Side-chain changes in a minibinder against the glycine cleavage system transcriptional activator

A tryptophan on a helix, flanked by phenylalanine and leucine, marks this site on the bacterial glycine cleavage system transcriptional activator. Beside it lie an exposed strand edge and a mixed nonpolar and charged surface.

Target sequence: MPLRWRFVAQHVDIGVRYGTGSWPGLTAVKLMGAKMHPVCSPKLLHKQGRLQKPNGQARETLIHGLSMDSHTDFPTWDIWPQKSGVTGVATNRGMRINNSAAVLQAAIQGHGIALARSVIASDDLATGRLVRLFPKITFASPLAYYVVYRADCSGMPKLVAFRDWLLNEATASARKRPH

Starting binder, with three helices and one strand: MVRIEDVDPDEDLQAIWELDLSGVDPDDPEDLRRAFLRDLRKQFEYRRELSRFEEYRGYYERFLRIYSQFVREFGPR

Structure prediction before any mutation:
């Protein structure tokens, strides 16, 4: 069975979801933020493109992911000039890909610059298949991982204990992450 | 019941894991951890079975990265 139906088909007390923190009938508490970063292949840097400077990205192809188009809060390249202060970037041009996995593969192959969630791209960043551009610039995103549970269960002692343990573990792990 | 071919792969990644707290001792942090990891593994196994169908292979690859992150964050030392 698809996982999005487990609350309907099975007895579930508590879970983790990715989204904007609003699900009808559920209480949601932020567990971990999901930061977005511009990423590209090292091959792209070696093509004499000057991506080390903000103006350099104006000459490179942007890769637009379309898979989350049903929700308006997903960070896109449209907001990049506003958040980064970079001018001259043609955010209305570039590749358009409606599969999030294919977005990362295109970036790995050197076809352009993508916006990537750190969780999804972490292995590619660690192995050097992708590099992060403009490490001082980050997107604030309303999308995050949330602990979720039915609103009428918020008084359950077991639920409170588990929720609080999970939140404490996430805080402890965040302090140990390199970036 | 929704058929496998009707599921949007990218939207399924919104639900990471779900836990039934029956039998969990709230005063024992290691019991809380064991319960979390046990159910997270059930989520992994379910998605691994789905990956036998070609249209869910992308789900599995993306979920596997998220699953590994959560095991790293919340697993035993």
């Amino acid at each position: 069975m698809p996982l999005r139906w487990r609350f309907v088909a099975q007895h579930v007390d508590i879970g983790v979801r990715y989204g904007t923190g609003s699900w009808p009938g559920l209480t949601a508490v932020k567990l971990m933020g999901a930061k977005m970063h511009p990423v590209c292949s090292p091959k792209l840097l070696h093509k004499q493109g000057r991506l080390q400077k903000p103006n350099g990205q104006a000459r490179e192809t942007l890769i637009h992911g379309l898979s989350m188009d049903s929700h308006t809060d997903f960070p896109t390249w449209d907001i990049w000039p506003q958040k980064s202060g970079v001018t001259g970037v043609a955010t209305n041009r570039g590749m358009r890909i409606n599969n999030s996995a294919a977005v990362l593969q295109a970036a790995i192959q050197g076809h352009g610059i993508a916006l990537a969630r750190s969780v999804i791209a972490s292995d590619d960043l660690a192995t050097g298949r992708l590099v992060r551009l403009f490490p001082k610039i980050t997107f604030a995103s309303p999308l995050a991982y949330y602990v979720v549970y039915r609103a009428d269960c918020s008084g359950m002692p077991k639920l409170v204990a588990f929720r609080d343990w999970l939140l404490n573990e996430a805080t402890a792990s965040a302090r140990k992450r390199p970036h | 019941m929704v058929r496998i071919e009707d599921v949007d792969p990218d939207e399924d990644l919104q639900a990471i894991w779900e836990l039934d707290l029956s039998g969990v001792d709230p005063d024992d942090p290691e019991d809380l951890r064991r319960a979390f990891l046990r159910d997270l593994r059930k989520q992994f196994e379910y998605r691994r079975e789905l990956s036998r169908f070609e249209e869910y292979r992308g789900y599995y690859e993306r979920f596997l990265r998220i699953y590994s992150q959560f095991v790293r964050e919340f697993g035993p030392r």

All structures and outcomes here come from computation, and none from experiment. Each variant is made from, and compared with, the best design so far, called the incumbent. Residues belong to the binder unless assigned to the target.

1. With p.Phe36Lys + p.Arg62Ser, predicted affinity falls sharply. In the incumbent, Phe36 of helix 2 rests against target Phe162, Trp165 and Leu166, while Arg62 of helix 3 hydrogen-bonds to target Ser100. The variant cannot be placed reliably. A charge in the hydrophobic patch is a plausible cause, but the changes are not separated.

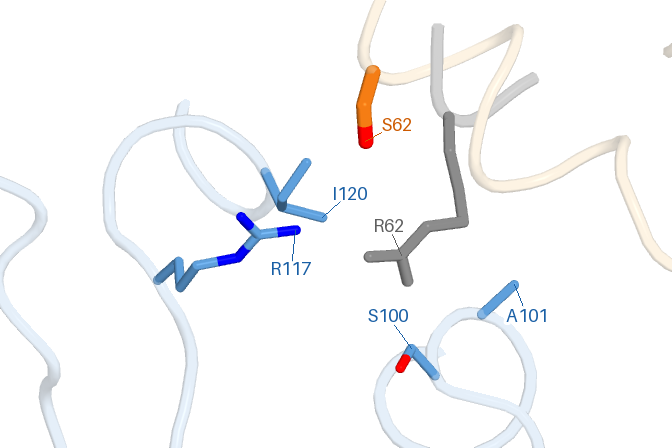
p.Arg62Ser, overlaid on the earlier complex near target Ser100 and Arg117, with the old side chain gray, the new one orange and target residues blue. These views use one predicted model apiece and draw its polar contacts as dashes; the description keeps to bonds found in a majority of the models.

2. The calculation favors p.Leu19Val + p.Glu73Val, which becomes the incumbent. On the strand, Val19 keeps the packing against target Ile14 and Phe162. In helix 3, Val73 still touches target Ser173 but gives up hydrogen bonds to it and a salt bridge to target Arg177. The binder shifts, bringing Ser68 to target Asp123 and Phe74 to target Trp165. Valine's preference for strands may contribute, as may the new seating.

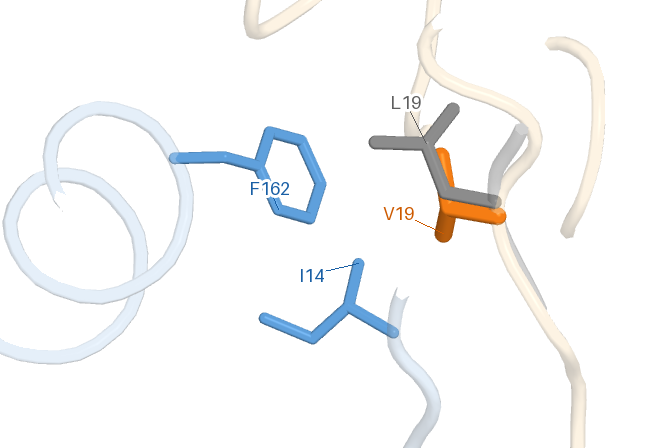
p.Leu19Val beside target Ile14 and Phe162.

3. p.Asp12Thr + p.Gln14Met leaves predicted affinity about level, and the incumbent stays. In helix 1, position 12 loses its salt bridge to target Arg117, while position 14, previously in marginal contact, reaches target Tyr145 as the binder moves. Loss and gain may cancel.

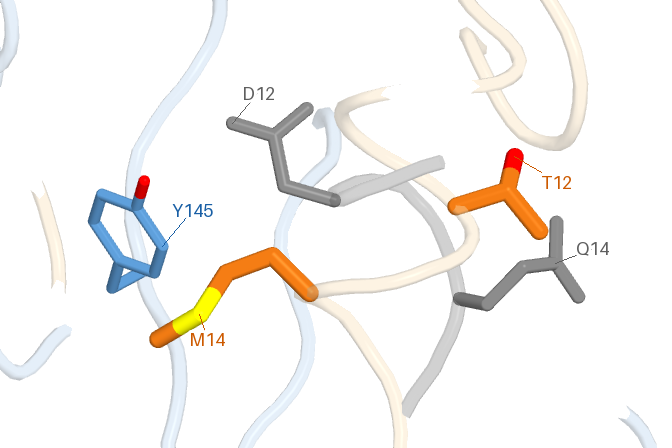
p.Asp12Thr + p.Gln14Met with target Tyr145, the old binder overlaid on the new complex.

4. By the model, p.Val2Trp + p.Phe74Arg is much less likely to bind. Phe74 of helix 3 lies among target Leu31, Met32, Trp165, Leu166 and Glu169, whereas arginine finds no lasting partner. Loop position 2 moves from target Met1 and Pro2 to target Leu3. Vacating the largely nonpolar pocket seems the likelier cause.

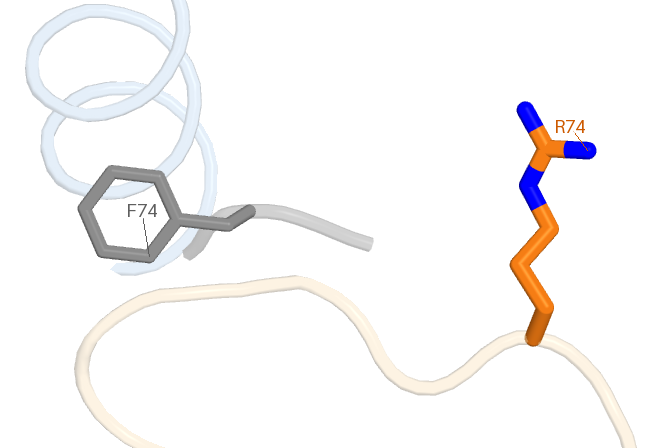
p.Phe74Arg, with the old binder overlaid on the new complex.

5. Predicted affinity rises with p.Gln69Phe, which is carried forward. Gln69 in helix 3 touches target Val119 and hydrogen-bonds to target Ser122. Phenylalanine forfeits that bond but lies against both residues and also reaches target Met32. Wider nonpolar coverage appears to be worth more here than the hydrogen bond.

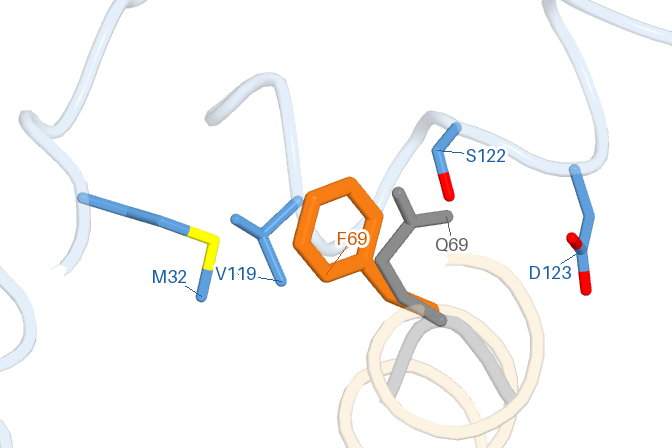
p.Gln69Phe among target Met32, Val119, Ser122 and Asp123.

6. p.Leu32Ala + p.Phe70Ser is strongly disfavored by the calculation. Leu32 in helix 2 covers target Phe162 and Trp165, and Phe70 in helix 3 covers target Met32 and Tyr145. With both shortened, no dependable complex emerges, probably because two hydrophobic supports go at once.

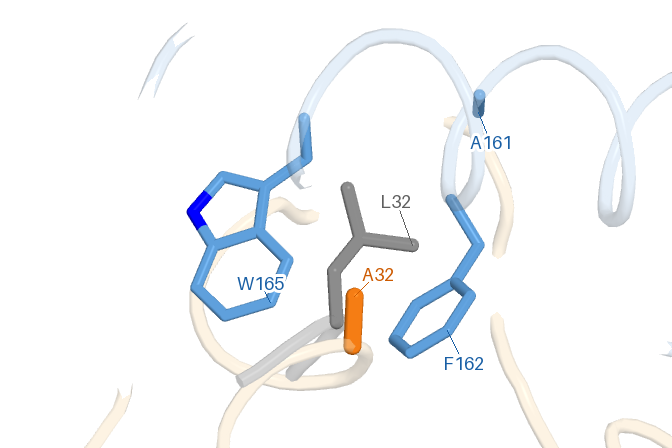
p.Leu32Ala near target Ala161, Phe162 and Trp165.

7. For p.Phe69Thr + p.Phe70Lys, predicted affinity falls steeply. Thr69 hydrogen-bonds to target Val119 and Ser122 but no longer reaches target Met32, and Lys70 holds neither of Phe70's partners. The new polar bonds apparently cannot replace two aromatic rings.

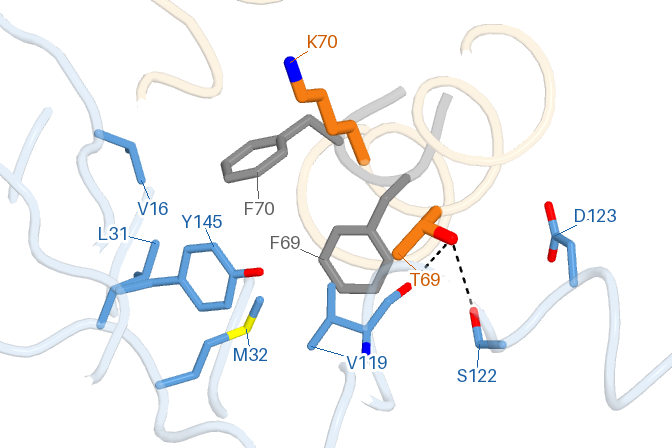
p.Phe69Thr + p.Phe70Lys facing target Met32, Val119, Ser122 and Tyr145.

8. p.Arg33Leu + p.Glu55Met makes the design far less likely to bind, by the model. Leu33 in helix 2 still touches target Trp165 but cannot form arginine's salt bridge to target Glu169. Position 55 in helix 3 has no persistent contact either way. The lost bridge is thus the simplest explanation, although Met55 could affect the binder's own fold.

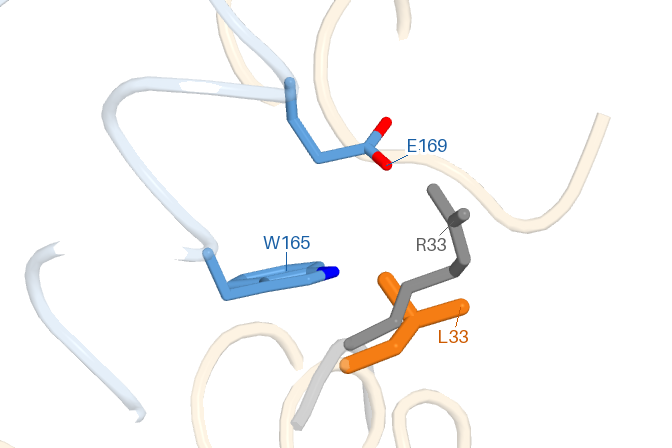
p.Arg33Leu beside target Trp165 and Glu169.

9. The calculation is roughly indifferent to p.Asp12Lys + p.Tyr56Leu, which is not retained. Position 12 lets go of target Tyr18 and Arg117, and position 56 in helix 3 leaves target Leu3. Together with variant 3, this suggests that the Asp12 salt bridge is dispensable.

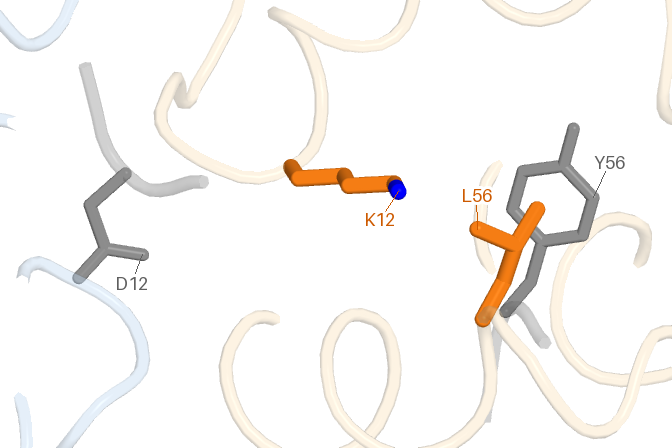
p.Asp12Lys + p.Tyr56Leu, with the old binder overlaid on the new complex.

10. With p.Arg62Glu + p.Ile66Thr, predicted affinity hardly moves, and the incumbent stands. Arg62 sits near the like-charged target Arg117, whereas glutamate forms a salt bridge with it. Meanwhile, Thr66 in the same helix loses isoleucine's contact with target Tyr145. Better charge pairing may be offset by poorer packing.

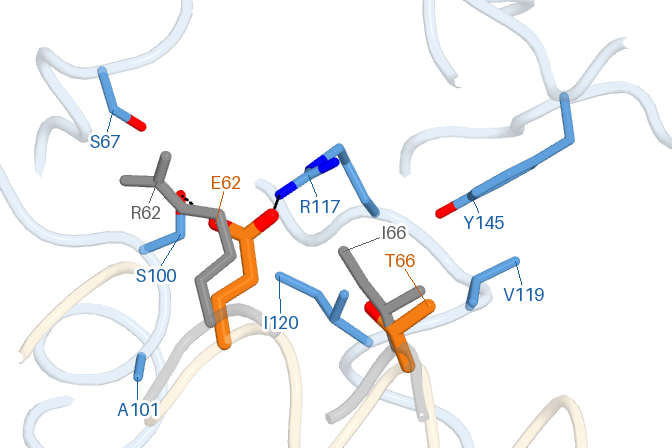
p.Arg62Glu + p.Ile66Thr near target Ser100, Arg117, Ile120 and Tyr145.

11. p.Trp17Ala + p.Arg62Glu is more likely to bind, by the model, and becomes the incumbent. On the strand, Ala17 loses side-chain contact with target Val16 but keeps the backbone hydrogen bond. Glu62 again pairs with target Arg117, now with Ile66 intact. The binder shifts, and Asp12 switches from target Arg117 to target Arg6. Relief of charge repulsion plausibly helps, though neither change is tested alone.

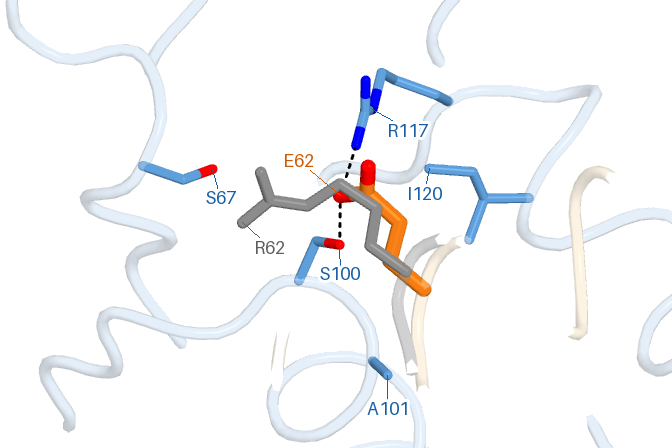
p.Arg62Glu among target Ser100, Arg117 and Ile120.

12. p.Ala17Met makes little difference to predicted affinity, so Ala17 stays. Methionine preserves the backbone bond and adds packing against target Gly15, Val16 and Phe162. This position seems to contribute mainly through its backbone.

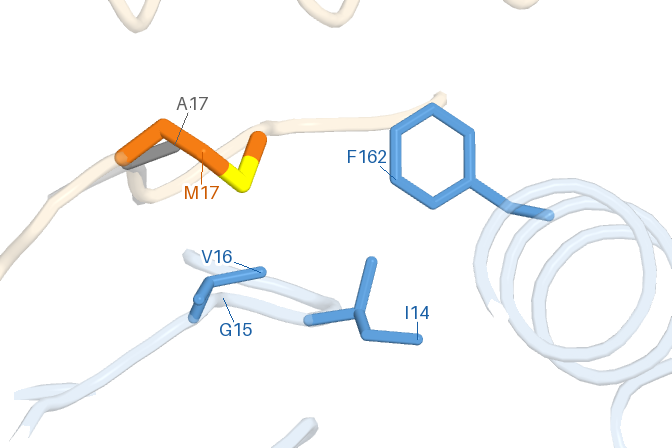
p.Ala17Met beside target Ile14, Gly15, Val16 and Phe162.

13. The calculation neither favors nor disfavors p.Leu32Phe + p.Ser68Asn, and the pair is set aside. Phe32 keeps leucine's aromatic partners and adds target Ala161, while Asn68 in helix 3 loses the hydrogen bond to target Asp123. Position 32 appears to have room for a larger hydrophobic group.

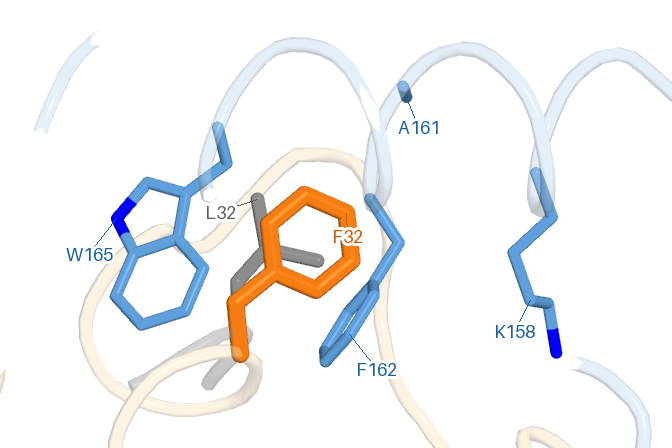
p.Leu32Phe near target Lys158, Ala161, Phe162 and Trp165.

14. p.Leu21Phe is about as likely to bind as the incumbent, by the model, and is not kept. Either loop residue nestles among target Asp13, Ile14, Lys158, Leu159 and Phe162, with the same backbone hydrogen bonds. Leucine may already fill this pocket adequately.

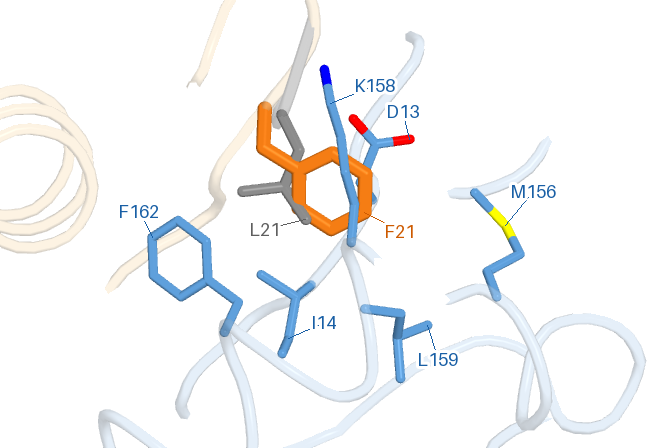
p.Leu21Phe among target Asp13, Ile14, Lys158, Leu159 and Phe162.

15. Predicted affinity holds roughly steady with p.Glu61Arg, and Glu61 remains. This helix 3 position loses its hydrogen bond to target Asn99, and arginine only grazes target Ala101. Tolerance of a charge reversal suggests a peripheral role.

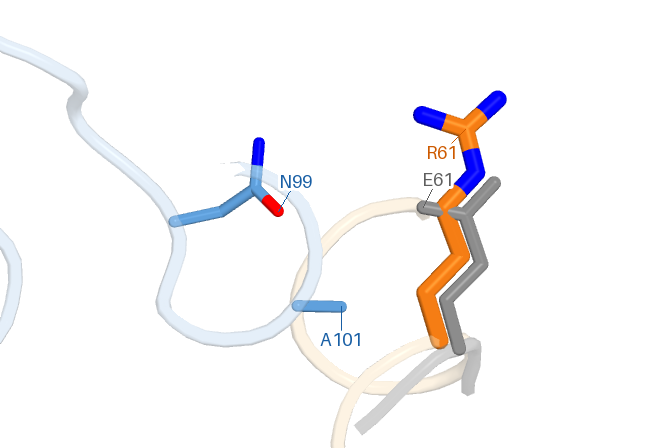
p.Glu61Arg near target Asn99 and Ala101.

16. p.Gln14Asp + p.Ser22Glu is essentially neutral in the calculation and is not adopted. Asp14 drops the hydrogen bonds to target Arg17 and Trp23 but retains backbone pairing with target Tyr18, which may be what matters. Loop position 22 merely brushes target Asp13 and Lys158 in both forms.

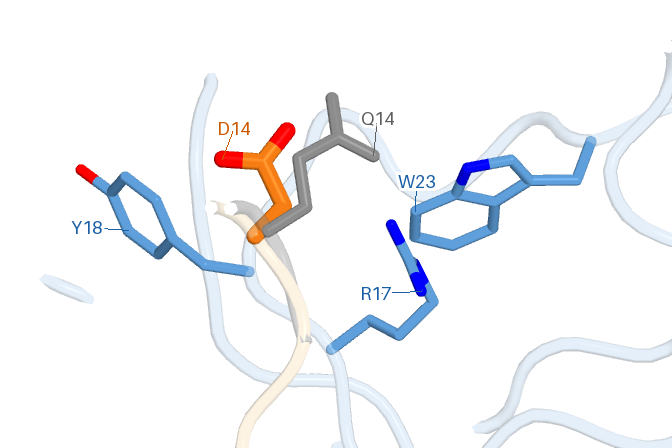
p.Gln14Asp beside target Arg17, Tyr18 and Trp23.

17. With p.Gln14Gly + p.Leu21Phe, predicted affinity is nearly unchanged, and the incumbent holds. Even glycine maintains the backbone bond to target Tyr18, while Phe21 adds target Met156 to leucine's contacts. Since p.Leu21Phe is neutral alone, the Gln14 side chain probably contributes little.

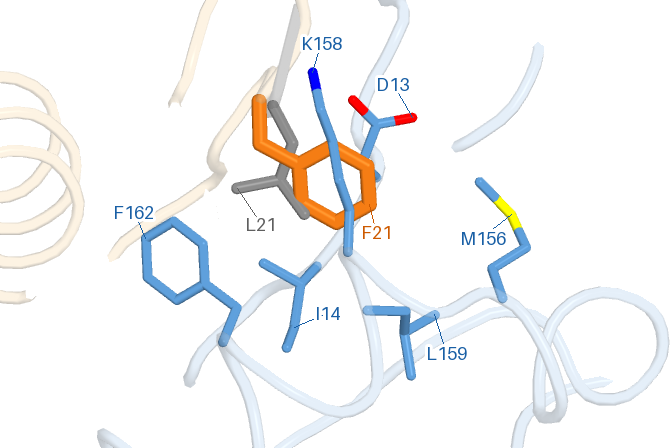
p.Leu21Phe with target Ile14, Met156, Lys158 and Phe162.

The best design overall is variant 11, which the calculation strongly favors over the start. It carries p.Trp17Ala + p.Leu19Val + p.Arg62Glu + p.Gln69Phe + p.Glu73Val.

Final sequence: MVRIEDVDPDEDLQAIAEVDLSGVDPDDPEDLRRAFLRDLRKQFEYRRELSRFEEYRGYYEEFLRIYSFFVRVFGPR

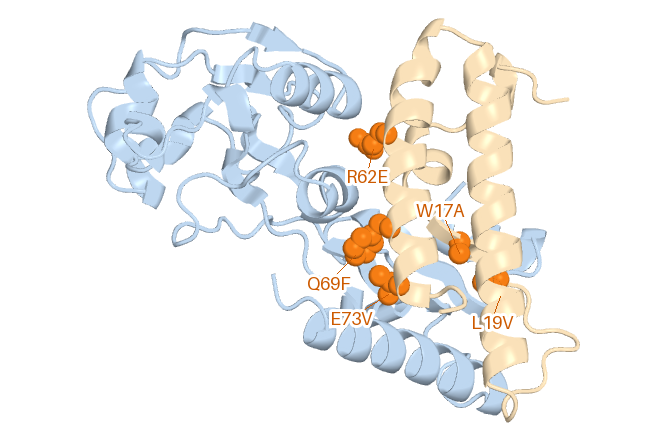
The final complex, with the target pale blue, the binder pale orange and side chains that differ from the start as orange spheres.

The predictions favor a binder that pairs with the target's strand edge and covers the adjoining hydrophobic surface. Positions 14, 16, 17 and 19 make backbone hydrogen bonds along target Asp13 to Tyr18, and small side chains appear sufficient at 14 and 17. Valines at 19 and 73 are favored as a pair. Leucine or phenylalanine serves at 21 and 32, with Phe36 joining position 32 over target Phe162 and Trp165. Phe69, Phe70 and Phe74 cover target Leu31, Met32, Val119, Tyr145 and Leu166, although only the benefit of Phe69 is shown in isolation.

Around this core, the predictions favor complementary charges: arginine at 33 opposite target Glu169, and glutamate at 62 opposite target Arg117, with isoleucine retained at 66. They disfavor variants that put small or charged residues at the hydrophobic positions 32, 36, 70 and 74, or that give up the salt bridge at 33.